User: The target is a DUF2750 domain-containing protein from Bacteroidota, possibly just one domain of it, and the binder is a nanobody.

Target sequence: MITKEEVASVSQLDAFARYKYFIKRVADSETIYSLSKNNELALAEIDGMKLVSIWSAPEFAKECAVNEWTDYSVIKLSLDDFKEEVGILISENAYLINVFSIKDKTGFVVKWEELWRDIDDELDEYI

Starting nanobody: QVQLVESGGGVVQAGGSLRLSCAASGSDSRILYMAWYRQAPGNVRRLVAAILSKHGLANYEDSVRGRFTISRDNAENTVSLQMNSLKPEDTAIYYCNVFYYDPANREDGYSWGQGTQVTVSS

Co-folded model of the target and the binder:
């Protein structure tokens, strides 16, 4: 659980800084958060490409449940479940990953393989 | 190997409904993902809807979202596709698909059903 002060502070960072924060927090907690409605994950769209949106904590995800995502709920995924099961959905649909968007601003956009390279590199530092 | 038995196809008028069912059996394998694909004449096989085994998360192709509902019965290892407000362009052979892990052989696998015809007449 994170404080409102931490939420405000991290939300002032640019997209790449938020991405680096995300990687560290997810490697530590081994948990990823997203938004879902009717059992579908929230998707953003850029230039016809669909992106799955993810966050490091439920507080950040909840802040983004606005506008077209107003009826969406936070979903908690273990890192293993995200990799094993959600990875199948992402690869079958060629989705990109929208990491740590904030109100009306896109997060850092990465491919599935790039995301996991960075997560795996951070996990190796906990050995 | 996971074996699949599909049912529920048929002929229906536009605006009608059908429910497809697919039962998975024949293995102690861990089913990770169940899906329906369809193939219209002269076209490639395309994903219609998919559902994850553990979280129940679903994904739909755009043209069926809101009209079709995929669901899973974990006790029976059965996936269903409720198809409402059917249109002629939904006419296709529908295939059940599962992605599984076989812990005995430490291997991933896909299994496909033999397909069931859905025909929507105007």
């Amino acid at each position: 659980m994170i404080t409102k002060e931490e939420v405000a502070s991290v939300s002032q960072l640019d997209a790449f800084a938020r991405y680096k924060y995300f990687i560290k927090r997810v490697a530590d907690s081994e948990t990823i958060y997203s938004l879902s409605k009717n059992n579908e994950l929230a998707l953003a769209e850029i230039d016809g490409m669909k992106l799955v949106s993810i966050w490091s904590a439920p507080e950040f995800a909840k802040e983004c449940a606005v506008n077209e995502w107003t009826d969406y709920s936070v979903i908690k995924l273990s890192l293993d479940d995200f990799k094993e099961e959600v990875g199948i959905l992402i690869s079958e649909n060629a989705y990109l990953i929208n990491v740590f968007s904030i109100k009306d601003k896109t997060g850092f956009v990465v491919k599935w393989e790039e995301l996991w390279r960075d997560i795996d590199d951070e996990l190796d530092e906990y050995i | 190997q996971v074996q699949l038995v599909e049912s529920g196809g048929g002929v229906v008028q536009a605006g009608g409904s059908l429910r497809l069912s697919c039962a998975a059996s024949g293995s102690d394998s861990r089913i990770l993902y169940m899906a329906w694909y369809r193939q219209a004449p002269g076209n490639v096989r395309r994903l219609v809807a998919a559902i994850l085994s553990k979280h129940g998360l679903a994904n739909y192709e755009d043209s069926v979202r809101g009209r079709f509902t995929i669901s899973r019965d974990n006790a029976e290892n059965t996936v269903s596709l409720q198809m409402n407000s059917l249109k002629p362009e939904d006419t296709a052979i529908y295939y059940c698909n599962v992605f599984y892990y076989d812990p005995a052989n430490r291997e991933d696998g896909y299994s496909w059903g033999q397909g069931t015809q859905v025909t929507v007449s105007s």

Where does the nanobody sit?

Reply: On a helical stretch of the target where V86, I88 and L89 lie among acidic D81, E84, E85 and E92. The site extends to strand residues K50, I75 and L77 and the loop from N38 to L41. Numbering is sequential along each chain, with no antibody scheme. All structures and effects of swaps here are inferred from computer predictions, not measured.

User: In the binder's CDR2, L52 packs against the target's E85, V86 and L89. What does L52F do?

Reply: Computed binding goes down, and the mutant has no reliable pose. The ring may fit poorly among these particular neighbors, but there are no contacts to confirm that.

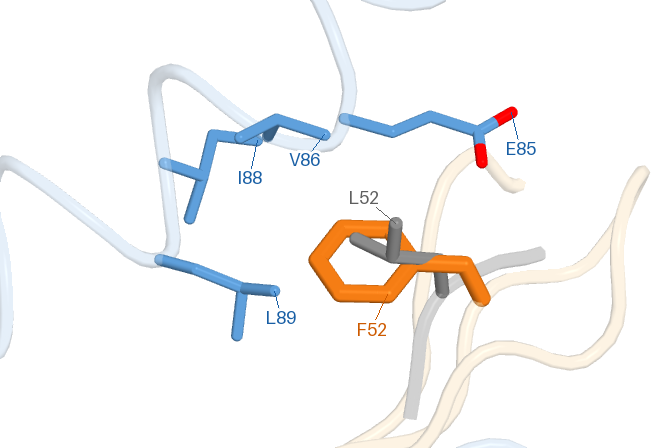
Binder swap L52F near target E85, V86, I88 and L89, with the old side chain gray, the new one orange and target residues blue. Throughout, dashed lines are the polar contacts of just the one model drawn; only those that persist from model to model count as bonds in the text.

User: Y33 in CDR1 rests on the target's I88 and L89. What about Y33S?

Reply: Predicted affinity is far lower, and the binder's placement becomes uncertain. Serine keeps a hydroxyl but loses the ring, which probably leaves those hydrophobic side chains uncovered.

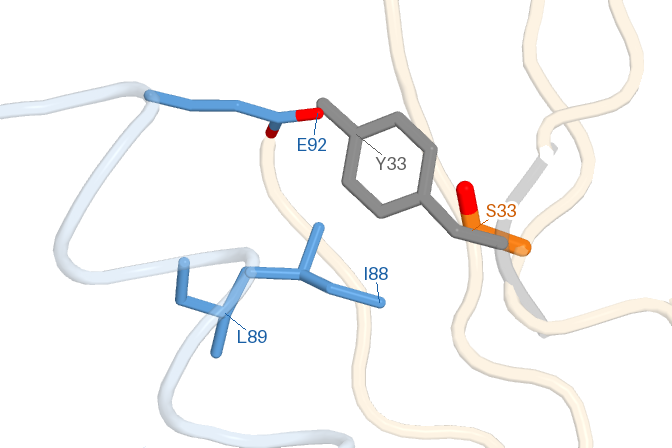
Binder swap Y33S with target I88, L89 and E92.

User: The binder's A50, in CDR2, only grazes the target's L89. And A50T?

Reply: It is predicted to destabilize the complex, with no dependable pose. There may be too little room for a branched, partly polar side chain.

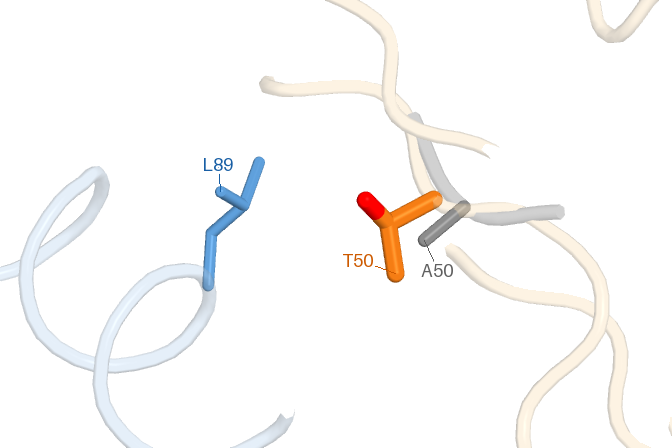
Binder swap A50T beside target L89.

User: R30 in CDR1 forms a salt bridge with the target's E84. How does R30Y fare?

Reply: Computed binding drops. Y30 finds no lasting partner, and in CDR2, S53 loses its hydrogen bond to target E85 while L57 leaves target N39. A positive charge likely suits this acidic edge better than a neutral ring.

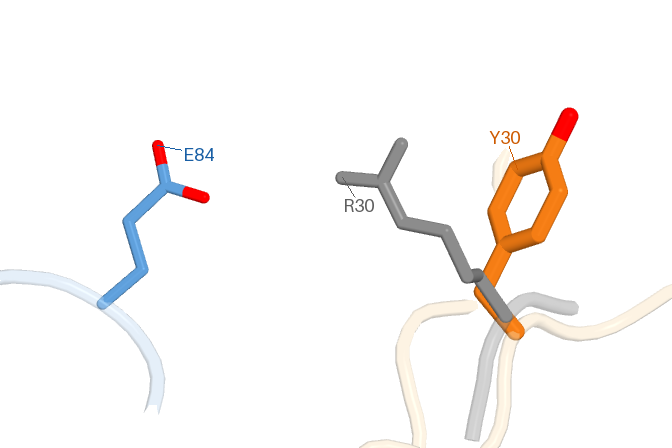
Binder swap R30Y with target E84.

User: Take L52Y/Y110F. L52 lies against the target's E85, V86 and L89, and Y110 in CDR3 hydrogen-bonds to its E92.

Reply: Predicted affinity is lower. Y52 packs on target I88 and L89, while F110, lacking the hydroxyl, only brushes E92. The binder's N59 also loses its hydrogen bond to target Y95. Losing these polar contacts may be the cost, but neither swap can be blamed alone.

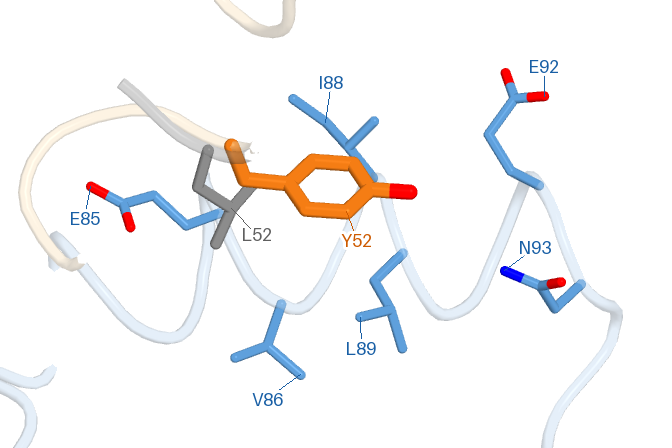
Binder swap L52Y with target E85, V86, I88, L89, E92 and N93.

User: H55 in CDR2 packs on the target's L77 and D81 and hydrogen-bonds to D81. What happens with H55T?

Reply: Computed binding goes up sharply, making this the running best. T55 packs on target D81 and E85 and hydrogen-bonds to E85 through both side chain and backbone. Nearby, binder K54 gains packing on E85 and L52 trades V86 for I88, though S53 loses its bond to E85 and L57 leaves N39. The short hydroxyl-bearing side chain probably lets the loop settle around the glutamate.

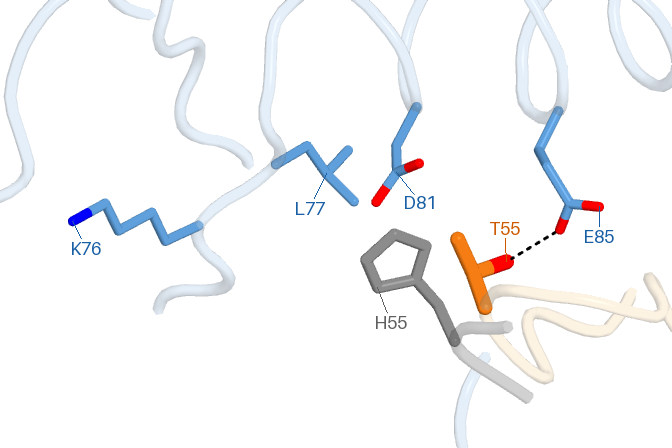
Binder swap H55T with target K76, L77, D81 and E85.

User: In this design, F99 in CDR3 has no consistent contact with the target. What does F99Y do?

Reply: Predicted affinity is about the same, so F99 stays. Y99 makes no stable contact either, and its hydroxyl apparently has nothing to gain.

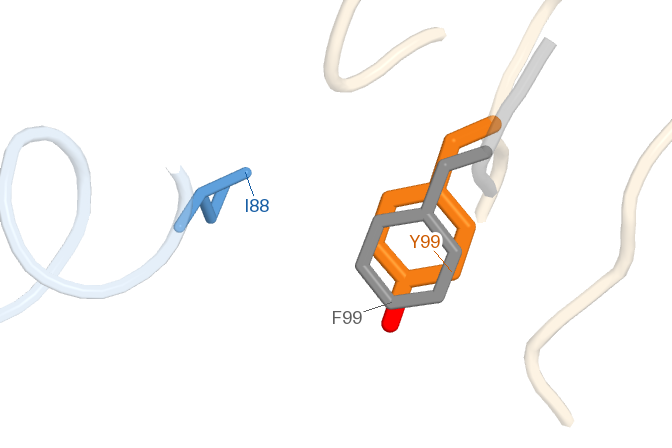
Binder swap F99Y near target I88.

User: How about L52N/L57S in CDR2? L52 now packs on the target's E85, I88 and L89, and L57 on its L41.

Reply: The pair is predicted to destabilize the complex severely. The binder adopts another pose, with N52 making no regular contact and S57 touching target R117 and hydrogen-bonding to D121. Making both leucines small and polar likely removes the loop's hydrophobic anchoring, though their separate shares are unknown.

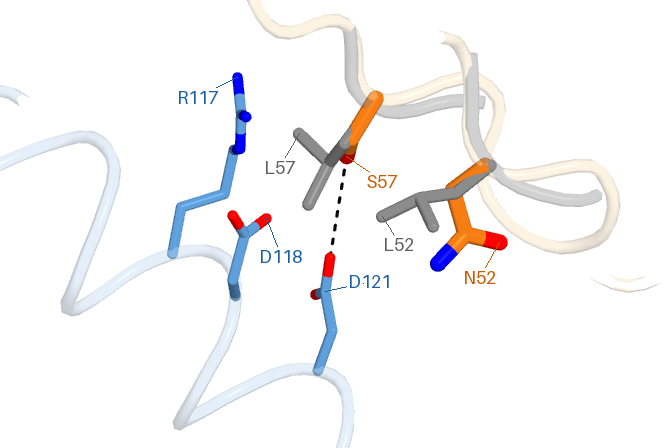
Binder swaps L52N/L57S with target R117, D118 and D121, the old binder laid onto the new pose.

User: L32 in CDR1 just skims the target's E85 and I88. What about L32I?

Reply: Computed binding is essentially unchanged, and the swap is not kept. I32 touches the same residues just as lightly, so moving the branch seems to matter little in this design.

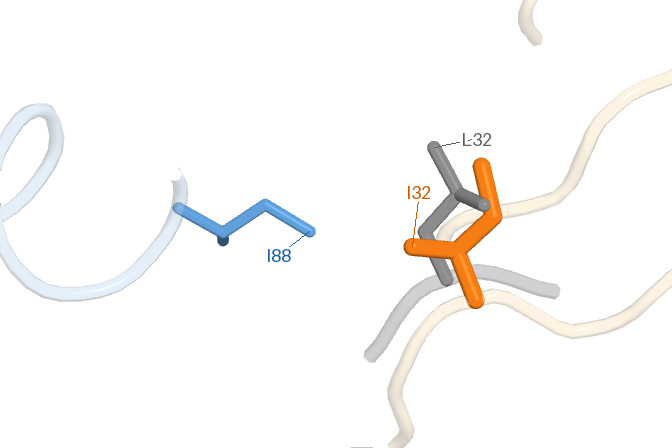
Binder swap L32I beside target I88.

User: And L32V, from that same lightly touching leucine?

Reply: Predicted affinity again holds level, so L32 stays. V32 packs on target I88, and binder K54 gains a salt bridge to target E84. The contacts don't explain why this brings no benefit.

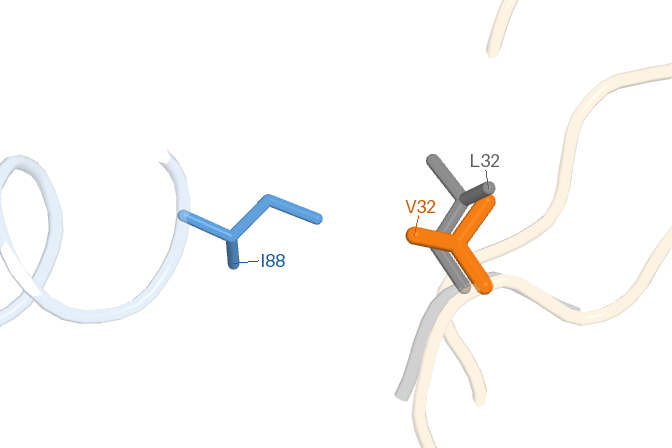
Binder swap L32V beside target I88.

User: Consider L52F/A58I in CDR2. L52 packs on the target's E85, I88 and L89, while A58 touches its N39 and shares a backbone hydrogen bond with it.

Reply: Together they are predicted to stabilize the complex, and the mutant becomes the running best. F52 keeps the leucine's partners, and I58 retains the N39 contacts while reaching target E40. Binder L32, T55 and F99 gain packing on target E84, L77 and I88 respectively, although N59 loses its bond to target Y95. Broader packing may be the reason. L52F alone lowers computed binding in the starting design, so T55 or I58 may help accommodate the ring, and neither new swap can take sole credit.

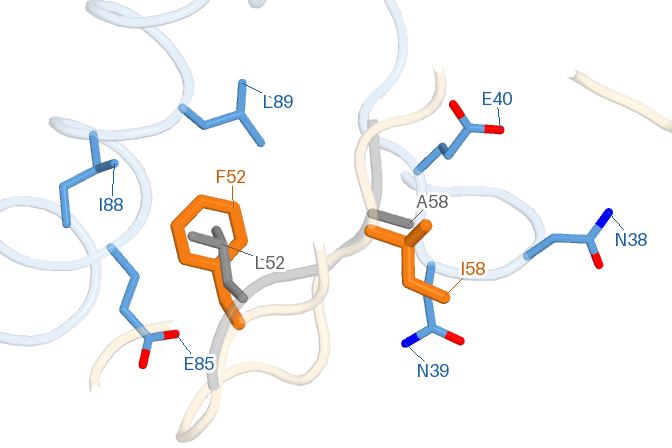
Binder swaps L52F/A58I with target N38, N39, E40, E85, I88 and L89.

User: G56 in CDR2 hydrogen-bonds through its backbone to the target's N39. What does G56S change?

Reply: Computed binding hardly moves, and glycine stays. S56 makes the same bond, which presumably needs no particular side chain.

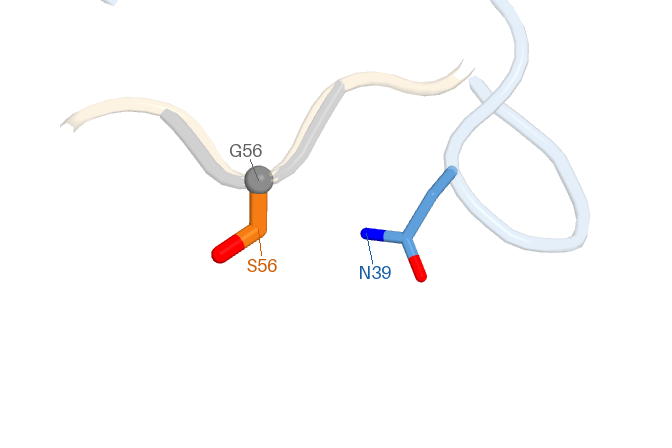
Binder swap G56S with target N39.

User: The binder's I58 packs on the target's N39 and E40, with a backbone bond to N39. What about I58V?

Reply: Predicted affinity is similar, so I58 remains. V58 preserves those contacts, though framework Y60 stops packing on target E40. The smaller branched side chain appears sufficient.

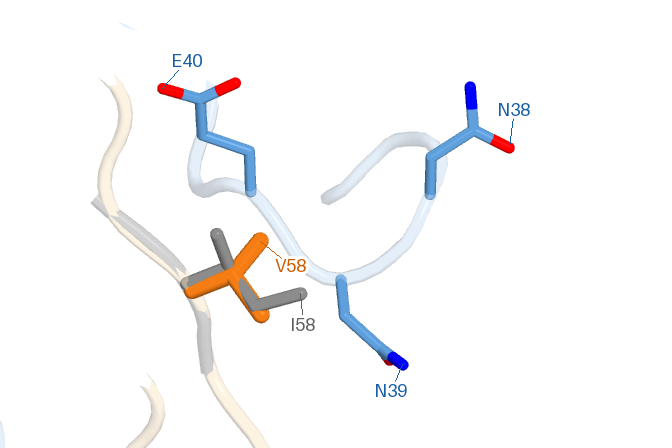
Binder swap I58V with target N38, N39 and E40.

User: L57 in CDR2 lies against the target's L41 and I75. And L57H?

Reply: Computed binding falls steeply, and no trustworthy pose emerges. A flat, polar ring is probably a poor match for these aliphatic partners, which agrees with the result for L52N/L57S.

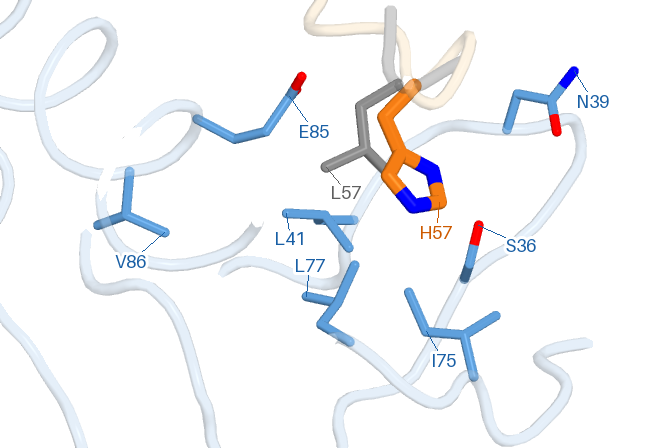
Binder swap L57H with target S36, N39, L41, I75, L77, E85 and V86.

User: P103 in CDR3 makes no persistent target contact. What does P103Y do?

Reply: It leaves predicted affinity about where it is and is not carried forward. Y103 doesn't engage the target either, likely because this part of the loop is too far away.

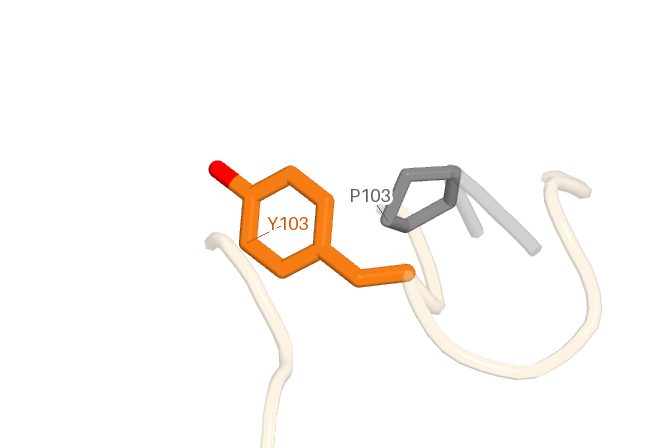
Binder swap P103Y, with no target residue close enough to be drawn.

User: In the running best, the binder's L32 packs on the target's E84 and I88. What does L32I do here?

Reply: Computed binding goes up, and the swap is kept. I32 packs on I88 but no longer on E84, and neighboring binder Y33 gains packing on target E92. The same swap is neutral before L52F/A58I, so its benefit seems to depend on how those residues seat the binder.

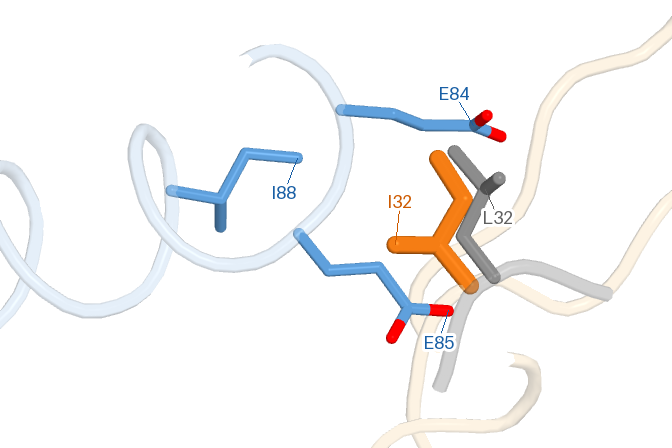
Binder swap L32I with target E84, E85 and I88.

User: Which design is best overall?

Reply: The one carrying L32I/L52F/H55T/A58I. Its predicted affinity is far higher than the starting nanobody's, and its interface is modelled with confidence.

Final nanobody: QVQLVESGGGVVQAGGSLRLSCAASGSDSRIIYMAWYRQAPGNVRRLVAAIFSKTGLINYEDSVRGRFTISRDNAENTVSLQMNSLKPEDTAIYYCNVFYYDPANREDGYSWGQGTQVTVSS

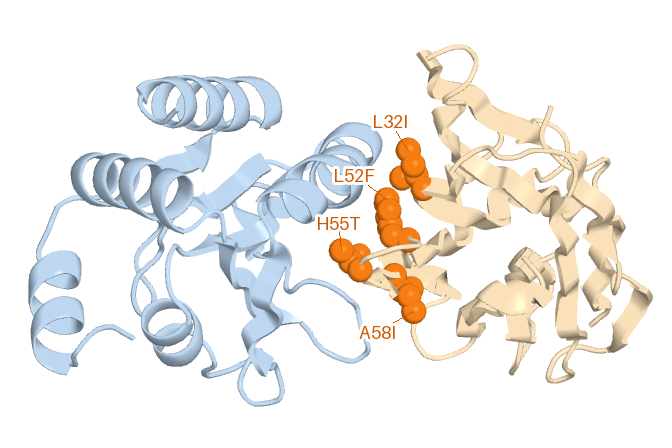
The whole final complex, with the target pale blue, the binder pale orange and side chains that differ from the start as orange spheres.

User: So what does this target want from a binder?

Reply: The predictions favor hydrophobic cover from CDR1 and CDR2, bordered by partners for the target's acids. On the binder, that means an aromatic Y33 over target I88, an aliphatic L57 against L41 and I75, and a nonpolar residue at 52 against I88 and L89. F52 and I32 are favored only in combination with other swaps, while isoleucine and valine serve equally at 58 beside the target's N39 and E40.

For the acids, they favor a small hydrogen-bonding T55 at target E85, the largest single gain, and a positive R30 at E84. Binder Y110 bonds to target E92, though its own contribution is not isolated. Binder K54, D62 and R65 form salt bridges with target E84, K50 and E40 respectively, but no mutant tests them.

The swaps tried at binder positions 56, 99 and 103 make little difference. The predictions argue against enlarging A50 to threonine, removing the charge at 30, shrinking Y33 to serine, or putting polar side chains where 52 and 57 meet the target's hydrophobic surface.